A tryptophan on a β-strand marks the site where a nanobody meets its target, a DUF4157 domain-containing protein from Paenibacillus. All structures and binding changes described here are computed predictions, not experimental observations.

Target sequence: MQLREVKRLAEQAGVGLDGVKIKIIRDPEMLDVPFAGWANPNGKEIQLYPNAFINEEQLIKTLAHERTHIFQVRIYGHAADDSMLRLFEDGAYGIEDTFWDYFKKKGN

Starting nanobody: QVQLVESGGGLVQPRGSLRLSCAASGFTFSDALVSWYRQAPGKEREMVSTITGSGGTTNYSDSVKGRFTISRDNAKNTVYLHMNSLKPEDTAVYYCNAKYSFIEPWGQGTQVTVSS

Here is the predicted structure of the unmutated complex.
């Protein structure tokens, strides 16, 4: 999938990417990583791994999830301990269905 | 507290061997992409090896292929770098790194010196 199409889908899902670089990891061996995306703690980059592209729902949820982490690191800084790490992950997982449902309404 | 701690560095003769360890706390290595990097004086930090969290897929830089082996022990939450056939060119500070969720912790580094 090309970067231009990823950005179009993010826009349709209401995922804002201002000031955020998207890096697509295309190495097929990285299908073996245990995650679909990664938010750089510098607050300026999202990396999408091969597992993000298994279907459209996964891609939209990953974009929303990692963008939420960008917001979290910009506002609160990095997580200092396990409880903050868990709280931030719960927040990022908690919004995924909202963005997927919005995307479906717009496209379907 | 999220932390990586390296150990196992030291002074070794050419063609010798060392095992570096990287122990994680505050998160589980099985959920992360774990890498070893190294930085020699006056040079940029460079990737040495990576291991995935779930399937154990490994990658190596060309300069270390066939000599270094990365492995993991998930029960100990530890990743190893087994270094064999060491050369003076391998002299560097070796750093452990992980990508997990929205964090990228680094260890403090461990010095490896291959020399006379």
């Amino acid at each position: 999938m090309q970067l231009r199409e990823v950005k179009r889908l993010a826009e349709q899902a209401g995922v804002g990417l201002d000031g955020v670089k998207i890096k697509i990891i295309r190495d097929p061996e990285m299908l073996d990583v245990p995650f679909a995306g990664w938010a750089n703690p510098n607050g300026k980059e999202i990396q999408l791994y091969p597992n993000a592209f298994i279907n459209e729902e996964q891609l939209i949820k990953t974009l929303a999830h990692e963008r939420t982490h960008i917001f979290q690191v910009r506002i609160y800084g990095h997580a200092a301990d396990d409880s903050m790490l868990r709280l931030f992950e719960d927040g990022a997982y908690g919004i995924e269905d909202t963005f997927w449902d919005y995307f479906k309404k717009k496209g379907n | 507290q999220v932390q990586l701690v390296e150990s196992g560095g030291g002074l070794v003769q050419p063609r010798g061997s060392l095992r570096l360890s990287c122990a994680a706390s505050g998160f589980t290595f099985s959920d992360a992409l774990v890498s070893w990097y190294r930085q020699a004086p006056g040079k940029e930090r460079e990737m040495v090896s990576t291991i995935t969290g779930s399937g154990g897929t490994t990658n190596y830089s060309d300069s270390v292929k066939g000599r270094f082996t990365i492995s993991r022990d998930n029960a100990k939450n530890t990743v190893y770098l087994h270094m064999n056939s060491l050369k003076p060119e391998d002299t560097a500070v070796y750093y452990c790194n992980a990508k997990y969720s929205f964090i990228e912790p680094w260890g403090q580094g461990t010095q490896v010196t291959v020399s006379s």

Numbering is sequential along each chain. The nanobody's CDR3 loop lies against that tryptophan, target Trp38, and nearby helices, while CDR2 gathers around target Asp32. Each round changes the nanobody and compares it with the reference, the best design so far.

## Round 1: Positions 52 and 100

What happens with Thr52→Ser in CDR2 and Tyr100→Asn in CDR3?

Result: Predicted affinity falls sharply. In the reference, Thr52 hydrogen-bonds to target Asp32 and rests against it and Val33, while Tyr100 leans on target Leu85. The variant cannot be placed reliably on the target. Both changes remove nonpolar surface, a possible cause, but their effects cannot be separated.

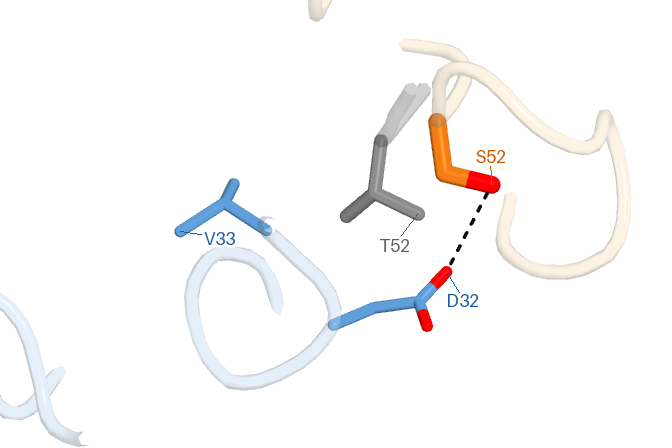
Thr52→Ser beside target Asp32 and Val33, with the old side chain gray, the new one orange and target residues blue. Only one of the repeated predictions is pictured each time, with dashes for its possible hydrogen bonds; the description keeps to bonds found in a majority of the models.

## Round 2: Positions 54 and 103

How do Ser54→Arg in CDR2 and Ile103→Leu in CDR3 fare?

Result: Predicted affinity is essentially unchanged, and the reference stays. Position 54 trades a hydrogen bond to the backbone of target Asp32 for contact with Pro34. Leucine, like isoleucine, touches target Leu85 and bonds through its backbone to Trp38. Binder Ser101 gains a backbone bond to target Trp38 as binder Lys99 loses its bond to target Gln47, so gains and losses may cancel.

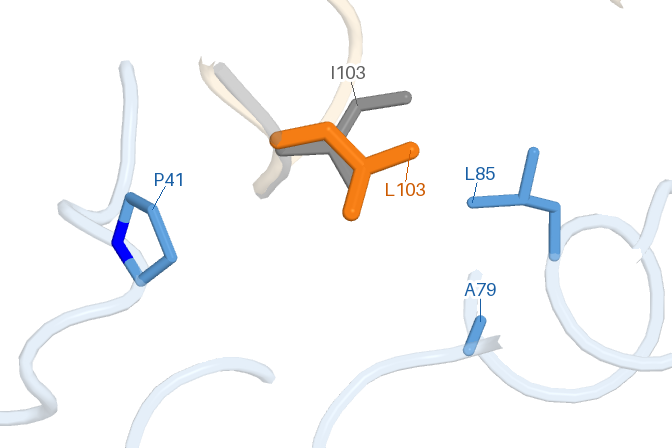
Ile103→Leu with target Pro41, Ala79 and Leu85.

## Round 3: Position 27

What does Phe27→Lys do in CDR1?

Result: The calculation strongly disfavors it. Phe27 only grazes target Leu85, yet the lysine variant has no dependable bound arrangement. So slight a contact does not explain the loss; the aromatic ring may instead support the shape of its own loop.

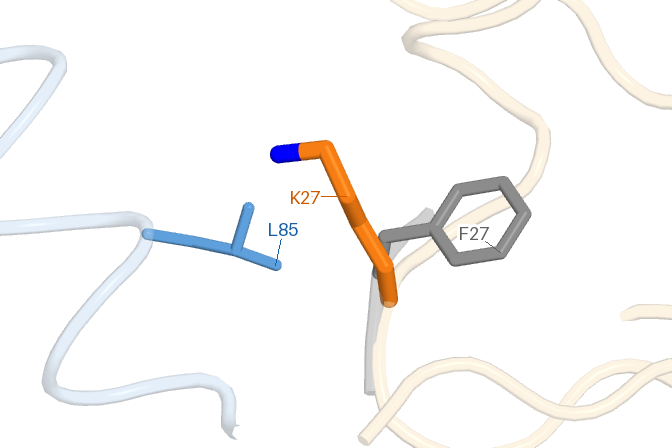
Phe27→Lys near target Leu85.

## Round 4: Positions 26 and 102

What follows from Gly26→Ala in CDR1 with Phe102→Thr in CDR3?

Result: Predicted affinity rises, and both changes enter the reference. Gly26 only brushes target Asp82 and Leu85, whereas alanine settles against Asp82. The smaller Thr102 keeps phenylalanine's contacts with target His69, Val73 and Phe88 but gives up Ala79 and Leu85. Elsewhere, binder Val2 reaches target Asp81, and binder Ser54 loses its bond to target Asp32. A closer fit around target Asp81 and Asp82 may account for the gain, though neither change is tested alone.

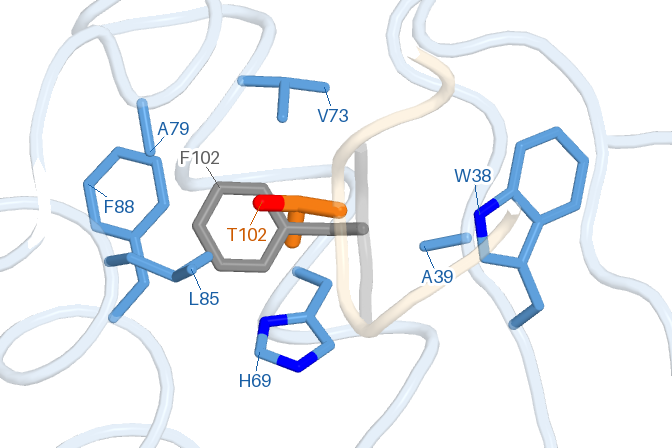
Phe102→Thr among target His69, Val73, Ala79, Leu85 and Phe88.

## Round 5: Position 101

How does the complex respond to Ser101→Asp in CDR3?

Result: The change is predicted to destabilize it greatly. Ser101 pairs its backbone with that of target Ala39 and hydrogen-bonds to Glu89. Aspartate bonds instead to target Trp38 and His69 and touches Leu85, but brings a negative charge close to Glu89. Repulsion probably adds to the cost of the lost bonds.

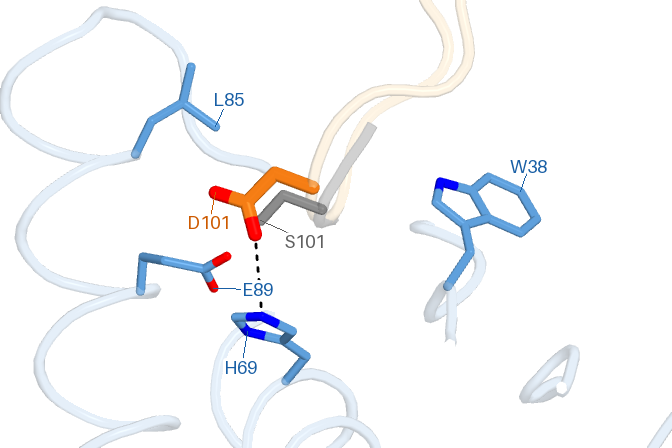
Ser101→Asp with target Trp38, His69, Leu85 and Glu89.

## Round 6: Positions 30 and 101

What about Ser30→Thr in CDR1 together with Ser101→Tyr?

Result: Predicted affinity falls steeply. Either residue at position 30 merely skims target Pro34. Tyr101 lies against target Leu85 and Glu89 and makes a backbone bond to Trp38, but serine's hydrogen bonds to Ala39 and Glu89 are gone. The ring may be too bulky to let the loop sit as before.

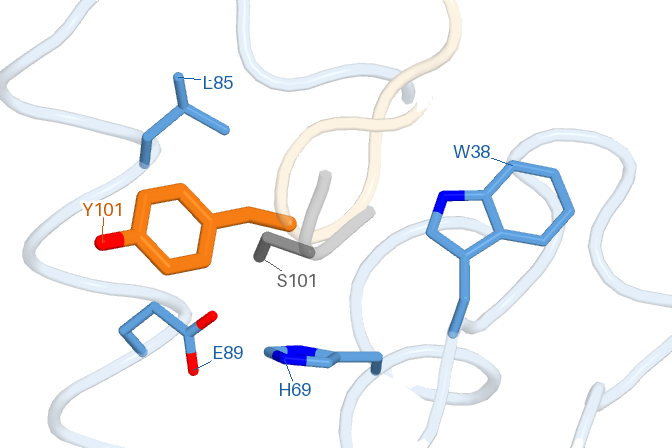
Ser101→Tyr beside target Trp38, His69, Leu85 and Glu89.

## Round 7: Positions 52 and 55

Where do Thr52→Met and Gly55→Arg, both in CDR2, lead?

Result: The pair is favored by the calculation and carried forward. Met52 gives up threonine's hydrogen bond to target Asp32 but still rests on Asp32 and Val33. Gly55 has no lasting contact, and Arg55 just reaches target Asp32. Flexible nonpolar packing or a positive charge near this acid could help, but the contacts do not clearly explain the gain.

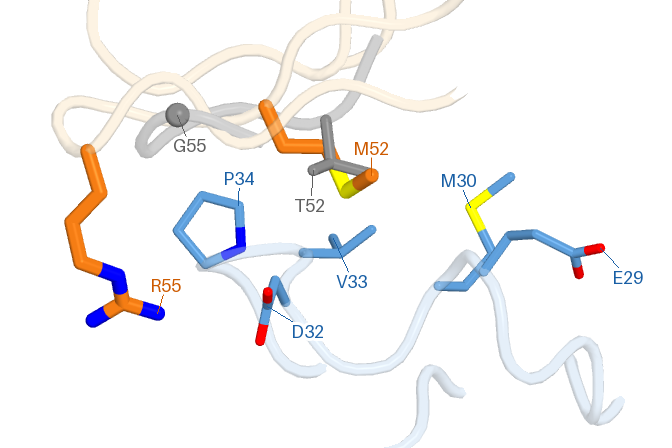
Thr52→Met and Gly55→Arg with target Glu29, Met30, Asp32, Val33 and Pro34.

## Round 8: Position 99

What is the effect of Lys99→Leu in CDR3?

Result: There is a large fall in predicted affinity. Lys99 lies against target Trp38 and hydrogen-bonds to Gln47; with leucine, no trustworthy placement emerges. Leucine is shorter, branched and lacks a polar tip, which suggests that hydrocarbon alone is not enough here.

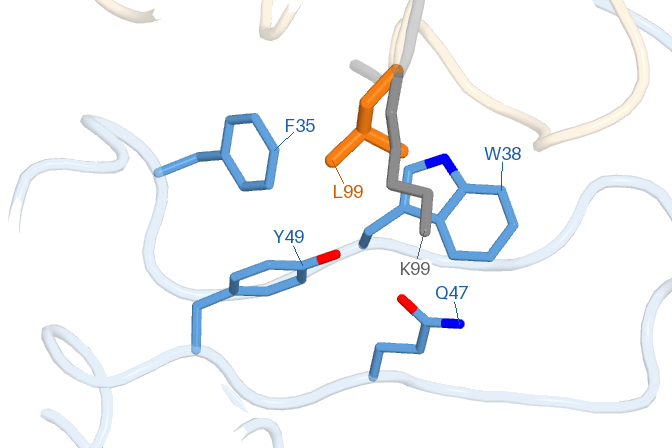
Lys99→Leu laid onto the earlier design's pose, with target Phe35, Trp38, Gln47 and Tyr49.

## Round 9: Positions 53 and 99

How do Gly53→Asn in CDR2 and Lys99→Tyr compare with the reference?

Result: They are heavily disfavored by the calculation. Gly53 has only a glancing contact with target Pro34, while Lys99 engages target Trp38 and Gln47. The variant's position is too uncertain to assign contacts. A rigid ring may be a poor substitute for flexible lysine, though Asn53 could also contribute.

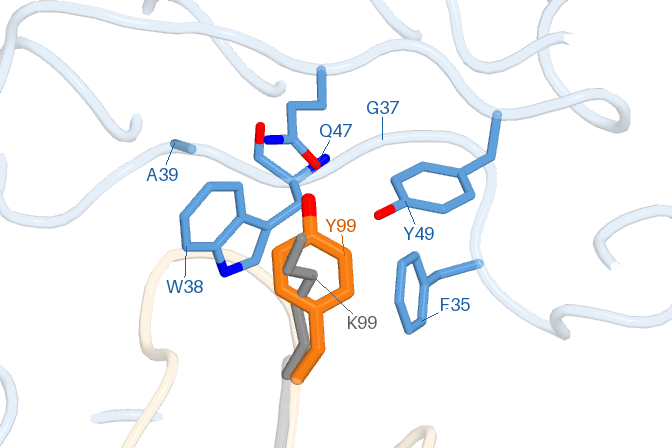
Lys99→Tyr overlaid on the earlier design's pose, near target Phe35, Trp38, Gln47 and Tyr49.

## Round 10: Positions 100 and 101

What if CDR3 takes both Tyr100→Trp and Ser101→Asp?

Result: Predicted affinity falls far below the reference. There, Tyr100 lightly touches target Phe35, Trp38, Leu85 and Glu89, and Ser101 bonds to target Ala39 and Glu89. The variant finds no convincing binding mode. Asp101 is already disfavored alone, so it may explain the loss, leaving tryptophan's own effect unknown.

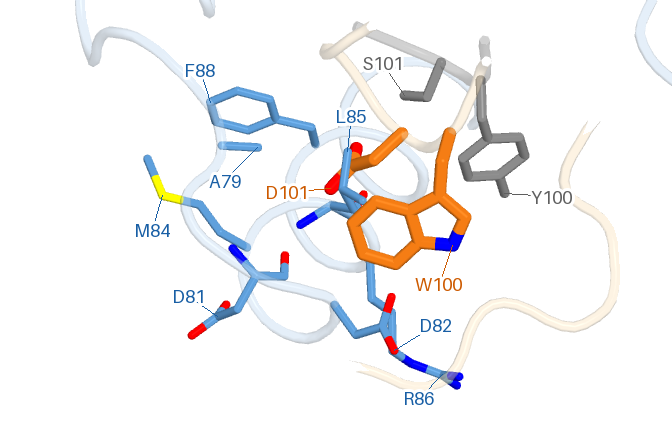
Tyr100→Trp and Ser101→Asp laid onto the earlier design's pose, with target Asp81, Asp82, Leu85 and Phe88.

## Round 11: Positions 26 and 101

What comes of pairing Ala26→Asn with Ser101→Tyr?

Result: The combination is predicted to destabilize the complex severely. Ala26 rests on target Asp81 in this comparison, whereas Asn26 scarcely reaches target Asp82. Tyr101 again gives up the hydrogen bonds to target Ala39 and Glu89, bonding to Trp38 and leaning on Glu89 instead. The repeated pattern points to tyrosine without isolating it.

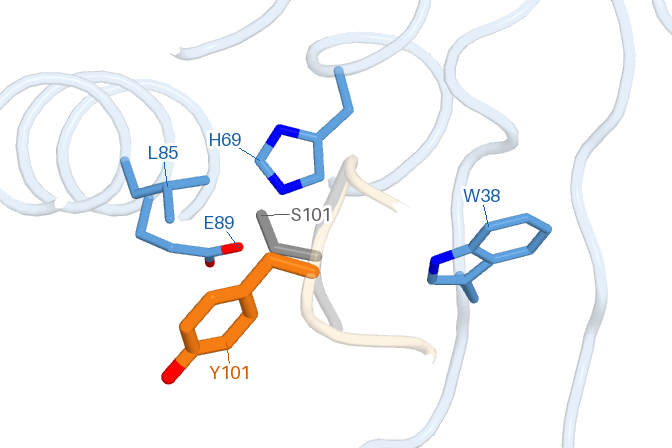
Ser101→Tyr among target Trp38, His69, Leu85 and Glu89.

## Round 12: Position 102

How does Thr102→Met in CDR3 fare?

Result: It is predicted to stabilize the complex and joins the reference. Methionine keeps threonine's contacts with target His69, Val73 and Phe88 and adds Leu85. Its long, pliable side chain seems to suit this largely nonpolar patch between helices. Binder Val2 also meets target Leu85, and binder Gly53 and Ser54 gain backbone bonds to target Asp32.

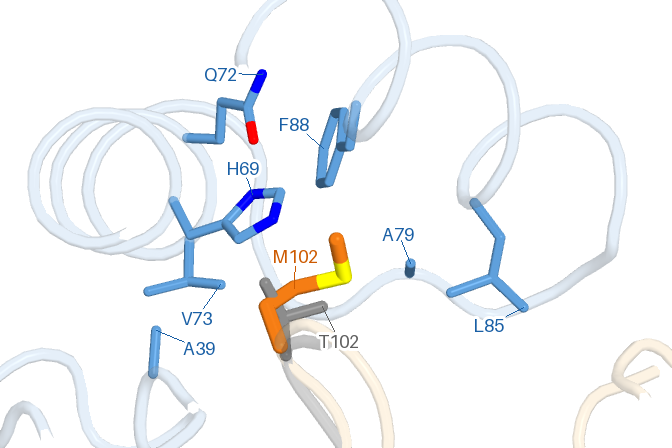
Thr102→Met with target His69, Gln72, Val73, Leu85 and Phe88.

## Round 13: Position 99

What does Lys99→Arg do?

Result: Predicted affinity holds about level, so lysine stays. Arginine preserves the contact with target Trp38 and the bond to Gln47 and adds a bond to Tyr49, while binder Tyr100 loses its packing against target Leu85. Either long side chain with a positive, hydrogen-bonding tip appears to serve.

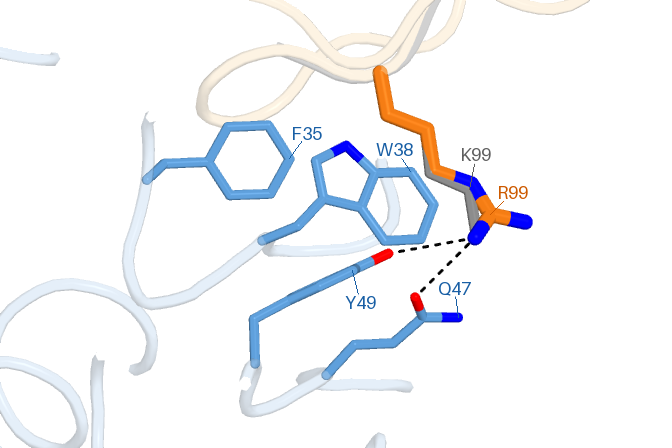
Lys99→Arg beside target Phe35, Trp38, Gln47 and Tyr49.

## Round 14: Positions 57 and 99

What happens when Thr57→His in CDR2 accompanies Lys99→Val?

Result: The calculation strongly disfavors the pair. Thr57 hydrogen-bonds to target Asp32 through backbone and side chain, and Lys99 spans target Trp38 and Gln47. No reliable complex emerges for the variant. Short, nonpolar valine probably cannot do lysine's job, and histidine may add to the loss.

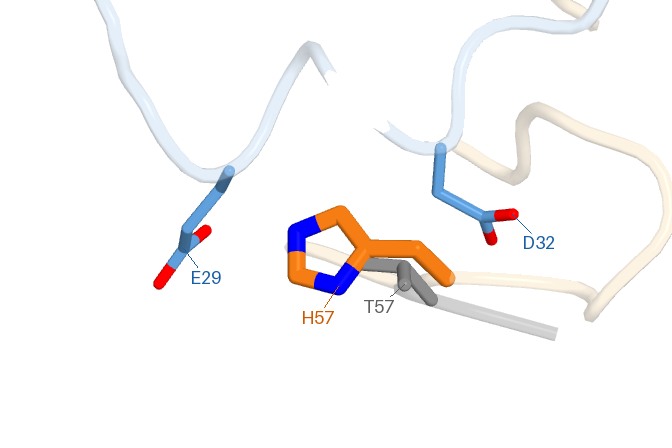
Thr57→His overlaid on the earlier design's pose, with target Glu29 and Asp32.

## Round 15: Position 103

What is the outcome of Ile103→Val in CDR3?

Result: Predicted affinity falls. Valine retains the backbone bond to target Trp38 and the contact with Leu85. Binder Arg55 gains a salt bridge to target Asp32, while binder Ala26 slips off target Asp82. These shifts do not settle the cause; the smaller side chain may fill the space less well than isoleucine or leucine.

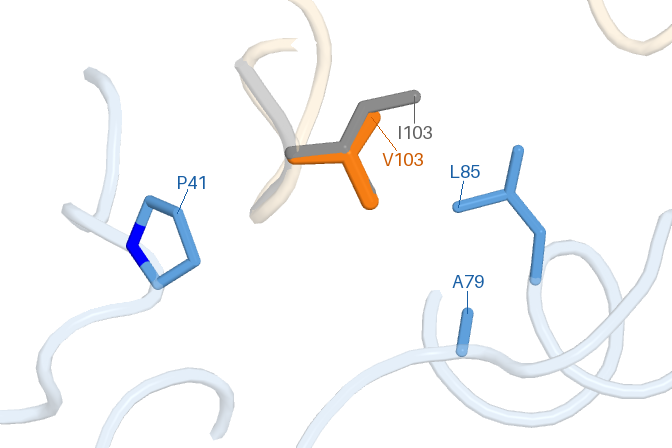
Ile103→Val near target Pro41, Ala79 and Leu85.

## Round 16: Positions 53 and 56

How do Gly53→Asn and Gly56→Tyr play out in CDR2?

Result: Together they are predicted to destabilize the complex. Both glycines bond through their backbones to target Asp32. Asn53 instead touches target Pro34, Tyr56 finds no steady partner, and binder Arg55 and Thr57 lose their backbone bonds to Asp32 too. Glycine's flexibility probably lets the loop curl around this acid.

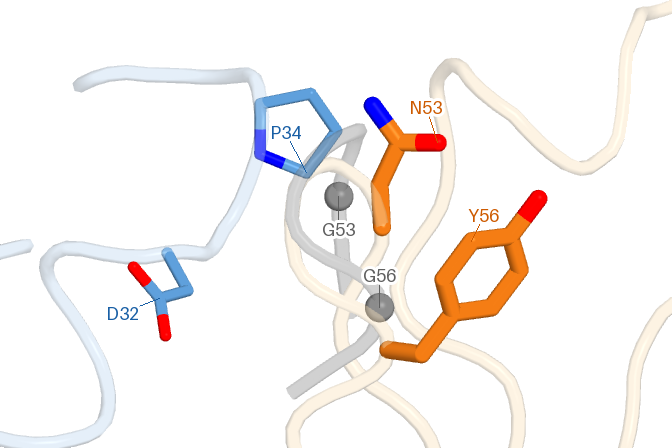
Gly53→Asn and Gly56→Tyr with target Asp32 and Pro34.

## Round 17: Positions 56 and 101

What do Gly56→Leu and Ser101→Val do together?

Result: Predicted affinity falls sharply. Leu56 loses glycine's backbone bond to target Asp32, and binder Gly53 loses a bond there as well. Val101 touches target His69, Leu85 and Glu89 but lacks serine's hydrogen bonds to Ala39, His69 and Glu89. Binder Val2 and Leu33 also lose packing. A new bond from binder Lys99 to target Tyr49 apparently cannot offset the disruption of both loops.

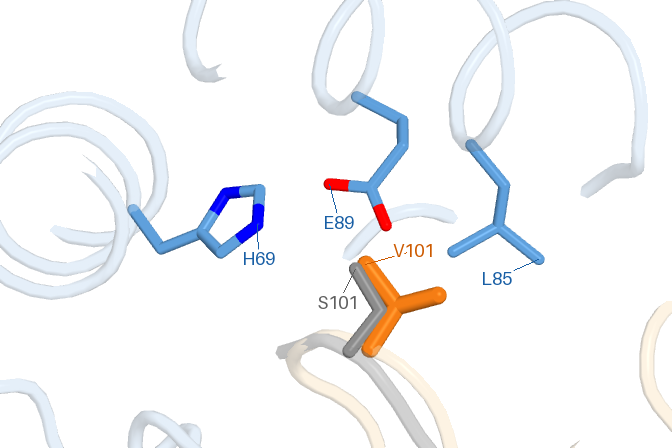
Ser101→Val beside target His69, Leu85 and Glu89.

## The overall picture

The best design is the reference from round 12, which carries Gly26→Ala, Thr52→Met, Gly55→Arg and Phe102→Met. Its predicted affinity is far above that of the start, and its interface is modelled with confidence.

Final nanobody: QVQLVESGGGLVQPRGSLRLSCAASAFTFSDALVSWYRQAPGKEREMVSTIMGSRGTTNYSDSVKGRFTISRDNAKNTVYLHMNSLKPEDTAVYYCNAKYSMIEPWGQGTQVTVSS

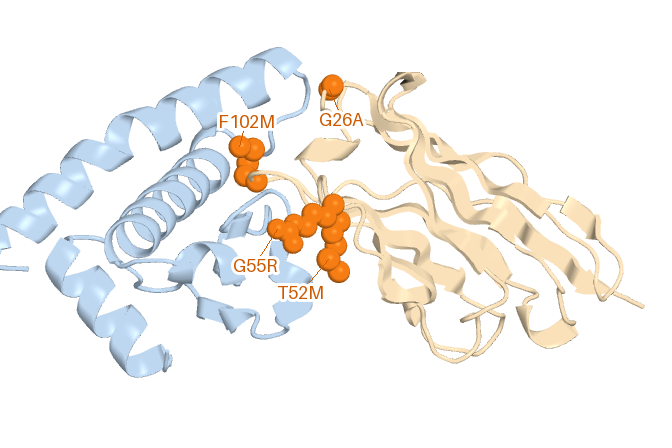
The final complex, with the target pale blue, the binder pale orange and side chains that differ from the start as orange spheres.

What does this target want from a binder? In CDR3, the predictions favor lysine or arginine at 99, lying along target Trp38 and bonding to Gln47. They favor a small serine at 101, bonded to target Ala39, His69 and Glu89. Methionine is preferred to threonine at 102, against target Val73, Leu85 and Phe88, and isoleucine or perhaps leucine suits 103.

In CDR2, they favor a loop that wraps target Asp32 in backbone hydrogen bonds, keeping binder Gly53, Gly56 and Thr57. Binder Met52 and Arg55 are favored as a pair, and Ala26 in CDR1 is supported only as part of a double change.

The calculations argue against nonpolar or aromatic residues at binder position 99, acidic, bulky or branched ones at 101, valine at 103 and lysine in place of Phe27.